The binder, an antibody Fv, covered a surface built mostly of loops on a bacterial transposase zinc-ribbon domain-containing protein. One stretch, rich in glycine and cysteine, presented a glutamate and a lysine, while a neighboring stretch carried a tryptophan, a valine and an arginine. All structures described here were modeled, and every binding outcome was predicted from those models rather than measured.

Target sequence: MSLVRENLLSRLNYTPYCGGECCKVMPRTSFNGSQFQCSSCGWVSRFEPEFIETYISRQEQLRKEQE

Starting binder: VH: EVQLVESGGGLVQPGGSLRLSCAASGFPFSKFAMNWVRQAPGKGLEWVGEILQKAYSSTTHYAESVKGRFTISRDDSKNSLYLQMNSLKTEDTAVYYCARLSSGPYLINGKYINIAPWGQGTTVTVSS VL: DIVMTQTPLSLSVTPGQPASISCKSSQSVVRGGGYTHLNWVLQKPGQSPQRLIYEVSNRDSGVPDRFSGSGSGTDFTLKISRVEAEDVGVYYCMQSLGDTTFGQGTKLEIK

Computed backbone of the complex, before any changes:
Amino acid sequence: MSLVRENLLSRLNYTPYCGGECCKVMPRTSFNGSQFQCSSCGWVSRFEPEFIETYISRQEQLRKEQE
Amino acid sequence: EVQLVESGGGLVQPGGSLRLSCAASGFPFSKFAMNWVRQAPGKGLEWVGEILQKAYSSTTHYAESVKGRFTISRDDSKNSLYLQMNSLKTEDTAVYYCARLSSGPYLINGKYINIAPWGQGTTVTVSS
Amino acid sequence: DIVMTQTPLSLSVTPGQPASISCKSSQSVVRGGGYTHLNWVLQKPGQSPQRLIYEVSNRDSGVPDRFSGSGSGTDFTLKISRVEAEDVGVYYCMQSLGDTTFGQGTKLEIK
């Protein structure tokens, strides 16, 4: 599992950097409900649907752990 | 229909100048970096340079072989990319392509866009 | 600049047989965040180049599944499981981590 995938599942509100043309300035993407999207250029990640389901569950778990 | 159409090629003497144009349609041109790539007769592809989108100040980068002689510009209002070539040499003889060399899918206005179009090319011949 | 080295530079293949093209970069083409900016481009005879595979292994729309890309770091491979006549042309690997550079090209011909 890549470091990016490990951080996505273990760090609250962690998002990957943009993978498109704007990667040179390394903006963070935001989660759009199904994938991670760059607001600058529109680049969209391509994680497997099962990984996205796990990400959603892990983020909810991490959020509860901070309460 | 996504299209890139180059124009402005021709025959020019060494030391001369020529301006190439590329008309883009069918995608949000202003959101993407654009590139010039050339191919000398019987040779492989050689990147010439890029111009980034306005969001990144339209910053340009050039191959060392053309730096100082070629200038890339863009006009987002006309969906157009330009290559100004000065101090031309015989080794600049090539077919010149404009291209969007971006990778990965994009989501713009609720639509996925995952294309990397190349134009048909325009021929520049530098000879005495 | 990142130098892209392809081997072989020429390939003559009997139809139905596999083909494999190697692309090696002079330094890593994996950027921060783990994305690999390695694409494969095909130029068929008399045509403009066209993207075949993006980000190592993702086939463009309309590309047959007999094409596959693989690799990591500095070593990448394009494979064609069963070569067909329509596959003739010149294959280029390219990177865009830094200023874009292309491999020398590999000419695929039918025996």

Residues are numbered sequentially along each chain, not by an antibody convention. At the start, heavy-chain P105, Y106 and L107 in CDR-H3 lay against the target segment from C41 to R46. Heavy-chain E50 formed a salt bridge with target K24, and light-chain R31 and Y35 rested against target G19. This binder was the first lead, and each design was made from whichever lead was then current.

The first design carried heavy-chain P105K/Y106E in CDR-H3. All told, it was predicted to bind the target more weakly. The proline had shared a backbone hydrogen bond with target V44 and touched R46, while the tyrosine had covered target G20, C41, G42 and W43 and hydrogen-bonded to E21. The variant could not be placed reliably. Trading a broad ring for an acid near target E21 was a plausible liability, although the substitutions were not tested separately.

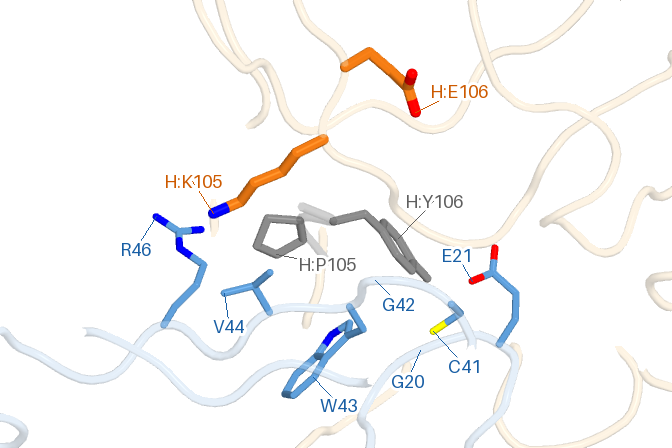
Heavy-chain P105K/Y106E is overlaid on the earlier pose near target E21, W43, V44 and R46, with old side chains gray, new ones orange and target residues blue. Dashes in these pictures mark polar contacts in a single prediction; the text counts only contacts that most of the models share.

The heavy-chain I108Y/light-chain R31P variant looked, as modeled, like a worse binder than the current lead. The CDR-H3 isoleucine had only grazed target C41 and G42, whereas the CDR-L1 arginine had lain against target G19 and C23. No dependable arrangement emerged afterward. Proline may have bent its loop, or tyrosine may have been too bulky.

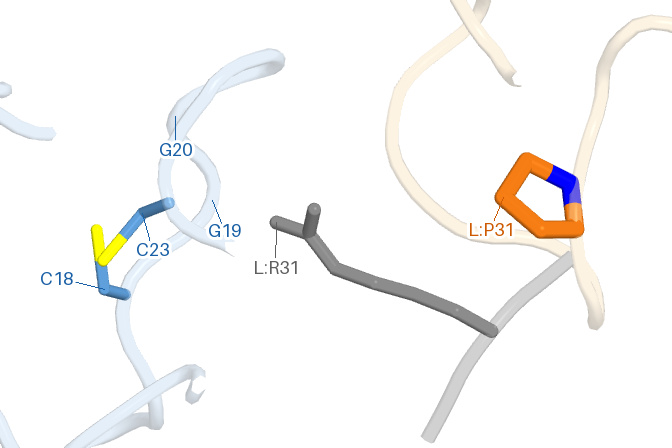
Light-chain R31P is shown with target C18, G19, G20 and C23.

Once light-chain G32Q was introduced into CDR-L1, the predicted interaction persisted essentially unaltered. Glycine had scarcely reached target M26, and glutamine settled against both Y17 and M26. The added contact perhaps only repaid the cost of ordering a flexible side chain, and the substitution was not kept.

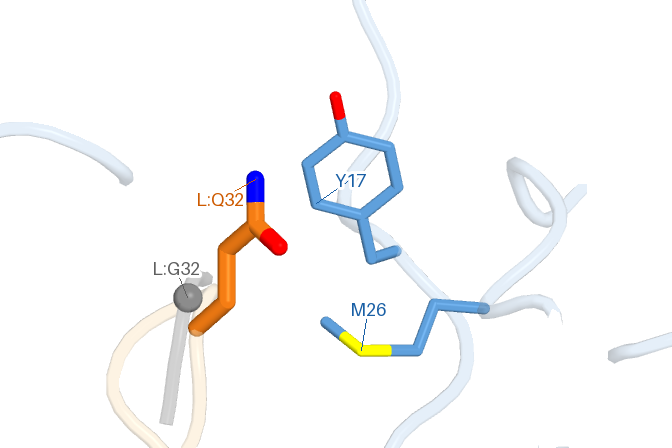
Light-chain G32Q is shown beside target Y17 and M26.

Overall, the heavy-chain S103E design was predicted to bind more weakly. This CDR-H3 serine had made only glancing contact with target G19 and W43, and the variant's position on the target was uncertain. A longer side chain may have lacked room, and its charge may have been unwelcome near target E21.

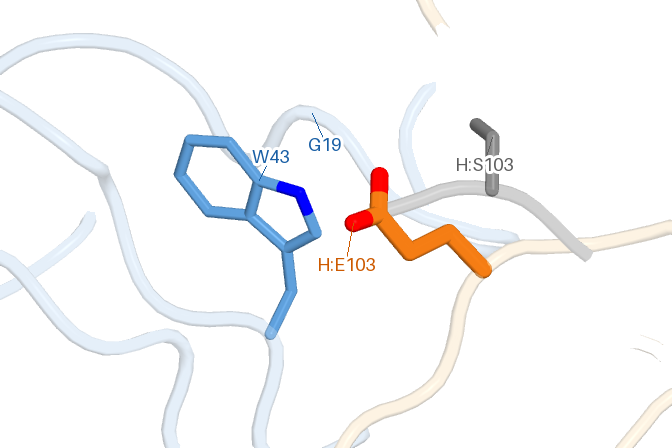
Heavy-chain S103E is overlaid on the earlier pose beside target G19 and W43.

The heavy-chain Y56F/S103K variant looked like a poorer binder than the current lead in the prediction. The CDR-H2 tyrosine had leaned on target C22 and V25, and phenylalanine preserved its ring while dropping the hydroxyl. Lysine in place of the small serine was the more drastic change, but without a trustworthy model of the complex neither could be singled out.

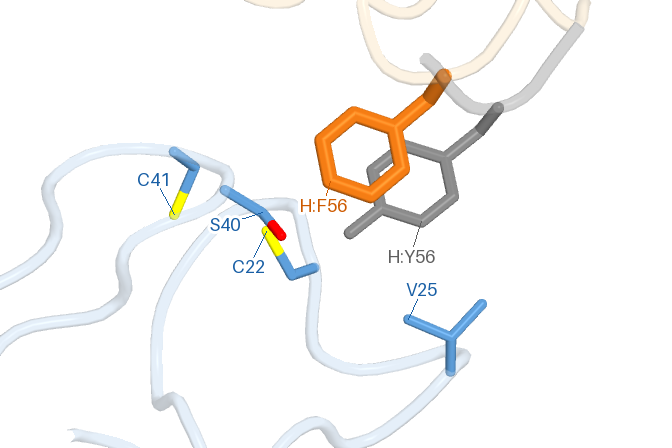
Heavy-chain Y56F is shown among target C22, V25, S40 and C41.

Once heavy-chain I115D/light-chain N58D was introduced, the predicted interaction strengthened, and this design became the current lead. The CDR-L2 asparagine had hardly met target R46, but aspartate, similar in size and negatively charged, formed a salt bridge with it. Heavy-chain position 115 in CDR-H3 had no lasting target contact before or after. Elsewhere, heavy-chain Y56 gained contact with target S40 and C41, and heavy-chain Y112 drew away from target V44. The salt bridge offered the simplest explanation, though an indirect contribution from heavy-chain D115 remained possible.

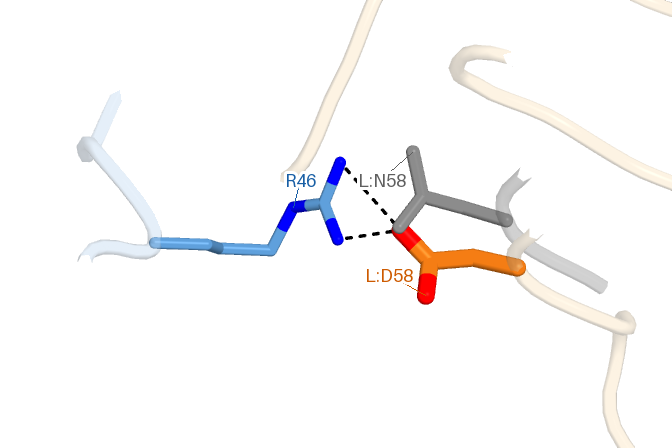
Light-chain N58D is shown beside target R46.

All told, the heavy-chain L107K variant was expected to bind more weakly. Lysine retained the backbone pairing with target G42 and the contact with Q37, but the backbone hydrogen bond to target Q37 disappeared. Among other rearrangements, the salt bridge between heavy-chain E50 and target K24 was lost. A branched, nonpolar side chain apparently seated this part of CDR-H3 better than a long, charged one.

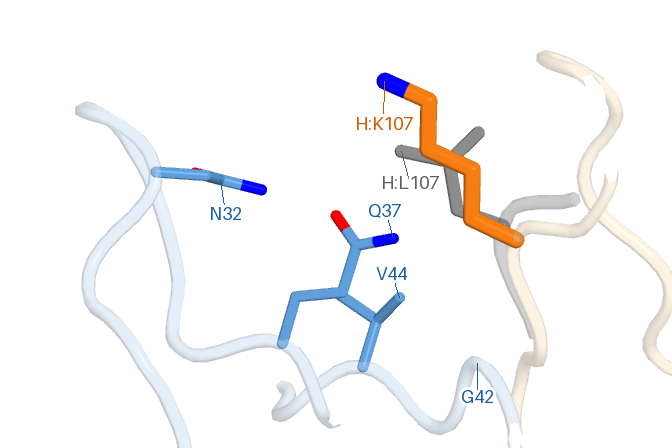
Heavy-chain L107K is shown with target N32, Q37, G42 and V44.

The heavy-chain Y112A design looked, by computation, like a worse binder than the current lead. This CDR-H3 tyrosine had merely brushed target R46, and alanine made no persistent contact. Although heavy-chain L52 now reached target K24, heavy-chain Y56 lost its hold on target C22, S40 and C41. The large ring at heavy-chain position 112 may therefore have mattered mainly by supporting the binding loops.

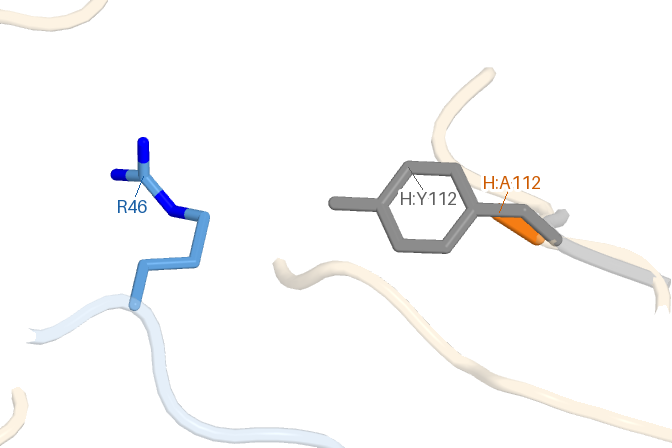
Heavy-chain Y112A is shown near target R46.

With heavy-chain Q53N/P105L in place, the modeled interaction strengthened, and both substitutions were carried forward. In CDR-H2, glutamine had only skimmed target C41, whereas the shorter asparagine hydrogen-bonded to the backbone of target S40. Heavy-chain A55 also came to rest on that serine, while heavy-chain Y56 left target C41. In CDR-H3, leucine kept proline's backbone hydrogen bond to target V44 and its contact with R46, and added nonpolar packing against the valine. Either substitution, or both, could have supplied the gain.

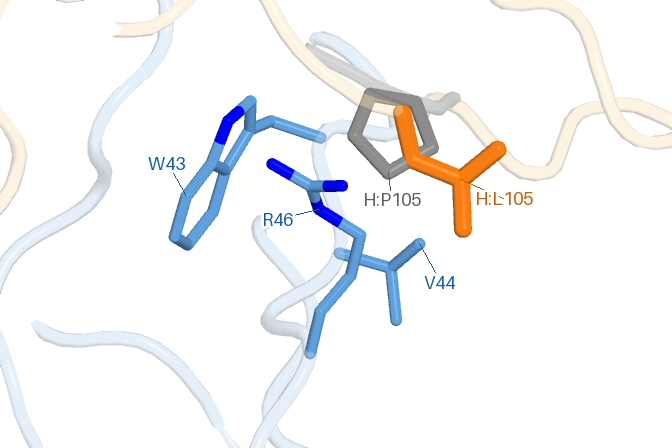
Heavy-chain P105L is shown with target W43, V44 and R46.

On balance, the heavy-chain L105D variant was predicted to bind more weakly. Aspartate preserved the backbone hydrogen bond and formed a salt bridge with target R46, but it no longer packed against target V44, which heavy-chain L107 and Y112 contacted instead. Meanwhile, light-chain E55 lost its own salt bridge to target R46. The new acid seemed to have displaced an existing partner of the arginine while sacrificing a useful hydrophobic contact.

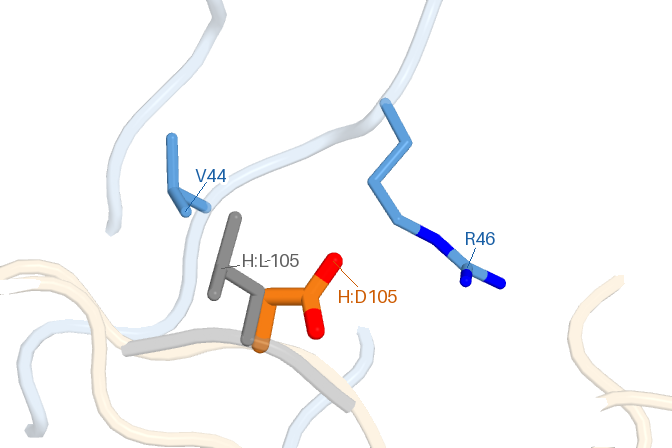
Heavy-chain L105D is shown beside target V44 and R46.

The light-chain Y35T/S96M design looked, as modeled, like neither a better nor a worse binder than the current lead, and was set aside. The CDR-L1 tyrosine had lain against target G19 and W43, which the smaller threonine hardly reached. In CDR-L3, methionine contacted target E21 as serine had. Light-chain R31 also lost a hydrogen bond to the backbone of target C23. The contacts did not explain why these losses carried no evident cost.

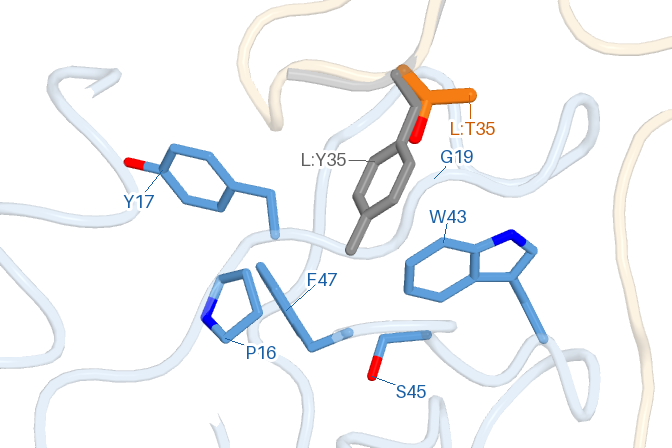
Light-chain Y35T is shown with nearby target residues, including Y17, G19 and W43.

Once light-chain S96Q was introduced, the computed interaction strengthened, making this design the current lead. Glutamine rested against target E21 just as serine had, and the only other change was that light-chain R31 ceased to pack against target G19. A longer, neutral polar side chain may have complemented the glutamate better, but the contacts alone did not account for the gain.

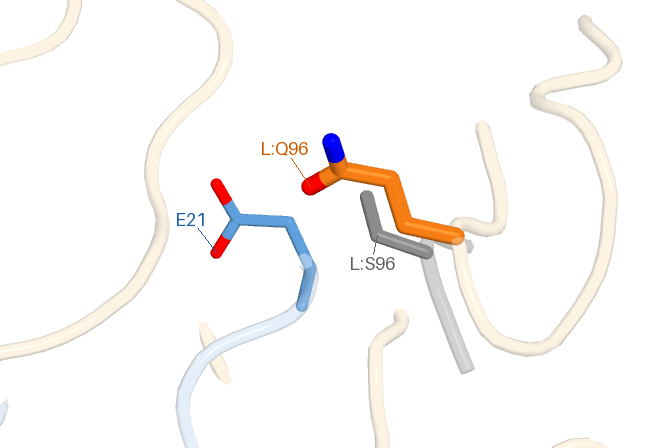
Light-chain S96Q is shown beside target E21.

All told, the heavy-chain I108R variant was predicted to bind far more weakly. Isoleucine had sat at the fringe of target C41 and G42, yet with arginine no reliable binding arrangement was found. Together with the earlier design containing tyrosine here, this suggested that the position tolerated larger side chains poorly despite its light contact.

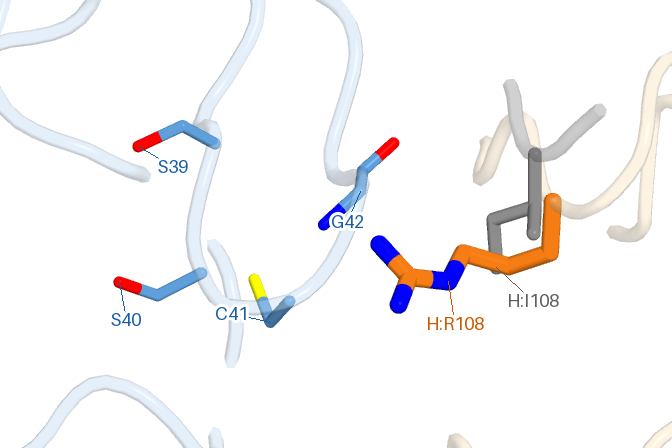
Heavy-chain I108R is shown with target S39, S40, C41 and G42.

The heavy-chain S103W/light-chain Y35K design looked like a much worse binder than the current lead in the prediction. The serine had by now acquired a backbone hydrogen bond to target E21. Tryptophan lost it and only grazed target G19, G20 and W43. Lysine, in turn, gave up the tyrosine's packing on target G19 and W43. Because that tyrosine had been replaced before without net harm, suspicion fell on the tryptophan, although lysine's charge could also have contributed.

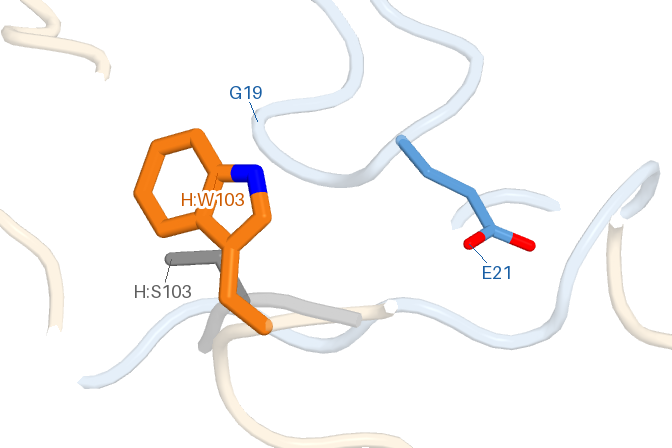
Heavy-chain S103W is shown near target G19 and E21.

After heavy-chain S103R/light-chain Y54R was introduced, the predicted interaction weakened sharply. The heavy-chain arginine touched target G20 and made a backbone hydrogen bond to W43, replacing the one to E21. In the light-chain framework, a tyrosine at the edge of target R46 became a positive charge close to it. Heavy-chain L105 also lost its packing on target V44. Charge repulsion and a disturbed CDR-H3 were both plausible causes.

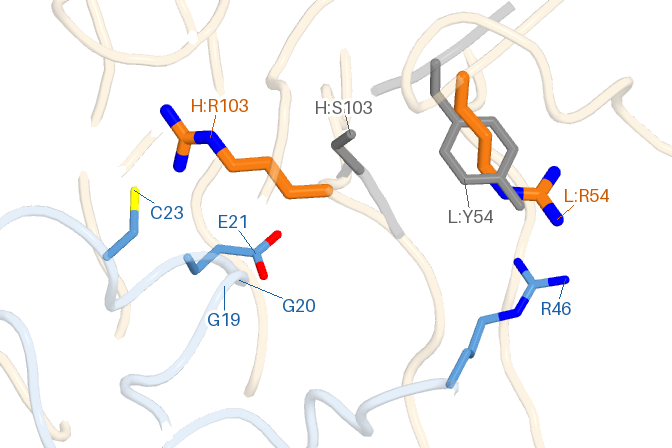
Heavy-chain S103R/light-chain Y54R is shown with target G19, G20, E21, C23 and R46.

Taken as a whole, the light-chain R31L/H37N variant was expected to bind far more weakly. In the current lead, the arginine hydrogen-bonded to the backbone of target C18, G20 and C23 and lay against M26. Leucine, whose side chain cannot donate hydrogen bonds, made no stable contact. Also in CDR-L1, asparagine exchanged histidine's contact with target E21 for a hydrogen bond to the backbone of G19. Losing the arginine's network was the likelier cause, though it was not isolated.

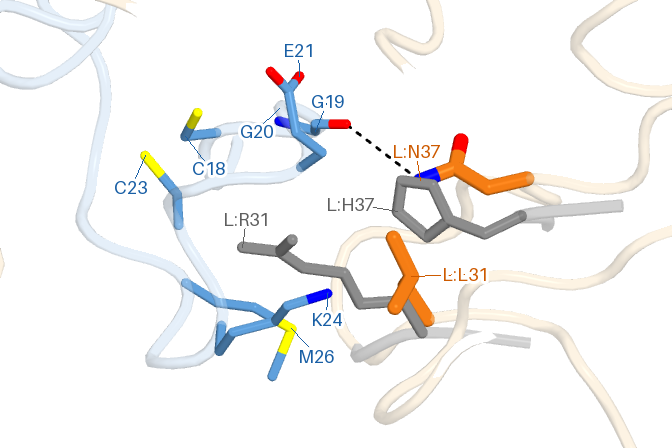
Light-chain R31L/H37N is shown with target residues including C18, G19, G20, E21, C23 and M26.

The heavy-chain S102R/Y112F design looked, by computation, like a far worse binder than the current lead. Within CDR-H3, phenylalanine brushed target V44 much as tyrosine had. Arginine, however, pressed against target E21, which serine had scarcely touched, and brought a like charge near target K24. Heavy-chain S103 and Y106 lost their hydrogen bonds to the glutamate, and light-chain Q96 lost its contact with it. A new salt bridge from light-chain D99 to target K24 evidently did not compensate.

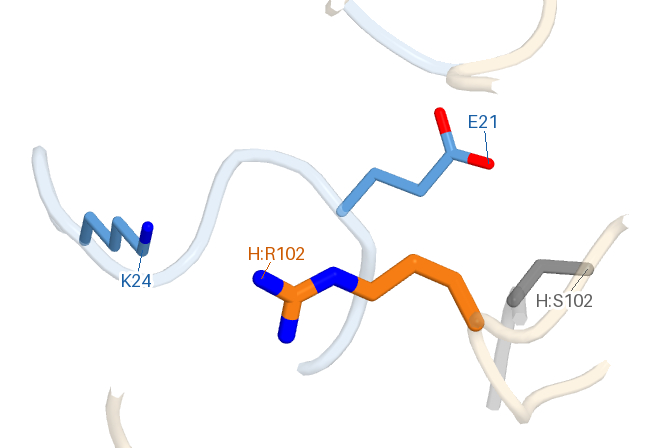
Heavy-chain S102R is shown beside target E21 and K24.

Once heavy-chain S102D was introduced, the modeled interaction weakened greatly. Aspartate contacted target E21 and made a backbone hydrogen bond to it, but also set one negative charge beside another. Heavy-chain S103 and Y106 and light-chain Q96 again lost their interactions with that glutamate. Since opposite charges were accompanied by the same disruption, the position probably needed a small, neutral residue that left room for its neighbors.

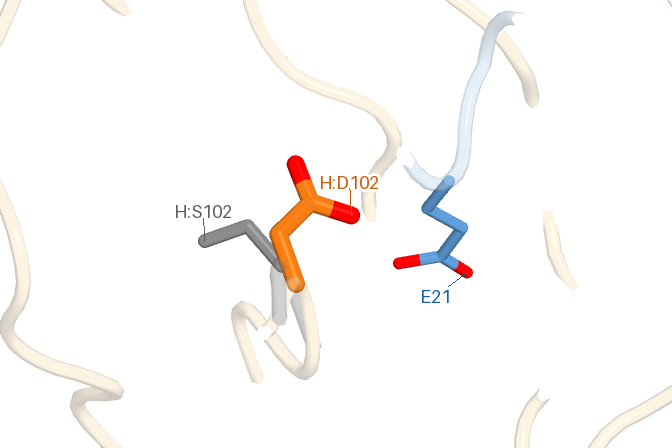
Heavy-chain S102D is shown beside target E21.

The best design overall combined heavy-chain Q53N/P105L/I115D with light-chain N58D/S96Q. It was predicted to bind far better than the starting binder, and its interface was modeled with confidence.

Final binder: VH: EVQLVESGGGLVQPGGSLRLSCAASGFPFSKFAMNWVRQAPGKGLEWVGEILNKAYSSTTHYAESVKGRFTISRDDSKNSLYLQMNSLKTEDTAVYYCARLSSGLYLINGKYINDAPWGQGTTVTVSS VL: DIVMTQTPLSLSVTPGQPASISCKSSQSVVRGGGYTHLNWVLQKPGQSPQRLIYEVSDRDSGVPDRFSGSGSGTDFTLKISRVEAEDVGVYYCMQQLGDTTFGQGTKLEIK

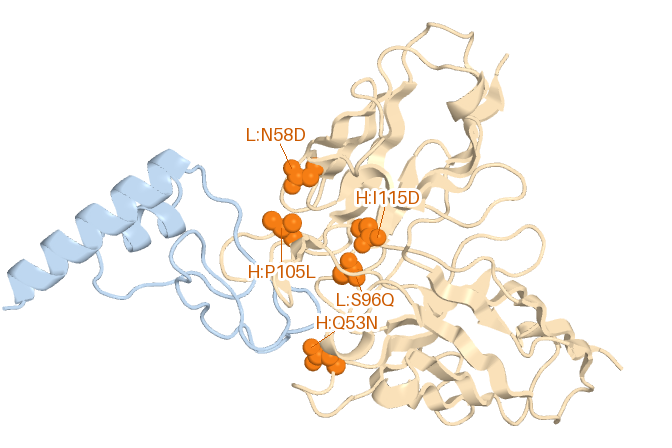
The final complex is shown with the target pale blue, the binder pale orange and the side chains that differ from the start as orange spheres.

The predictions favored a binder whose CDR-H3 paired with the backbone of target G42 and V44, with nonpolar leucines at heavy-chain positions 105 and 107 flanking the aromatic Y106. They also favored hydrogen-bonding side chains facing exposed target backbone: light-chain R31 at C18, G20 and C23, and heavy-chain N53 at S40. The target's basic residues were met by acids, K24 by heavy-chain E50 and R46 by light-chain E55 and D58. Target E21, by contrast, was best served by largely neutral, polar surroundings, made of heavy-chain Y106, small serines at heavy-chain positions 102 and 103, and light-chain H37 and Q96.

The predictions disfavored designs with bulk or charge at heavy-chain positions 102 and 103, charge at 105 to 107, a larger residue at 108 or no ring at 112. They likewise argued against designs that removed light-chain R31 or placed a positive charge beside target R46. Even a new salt bridge was no advantage when it came at the expense of existing contacts.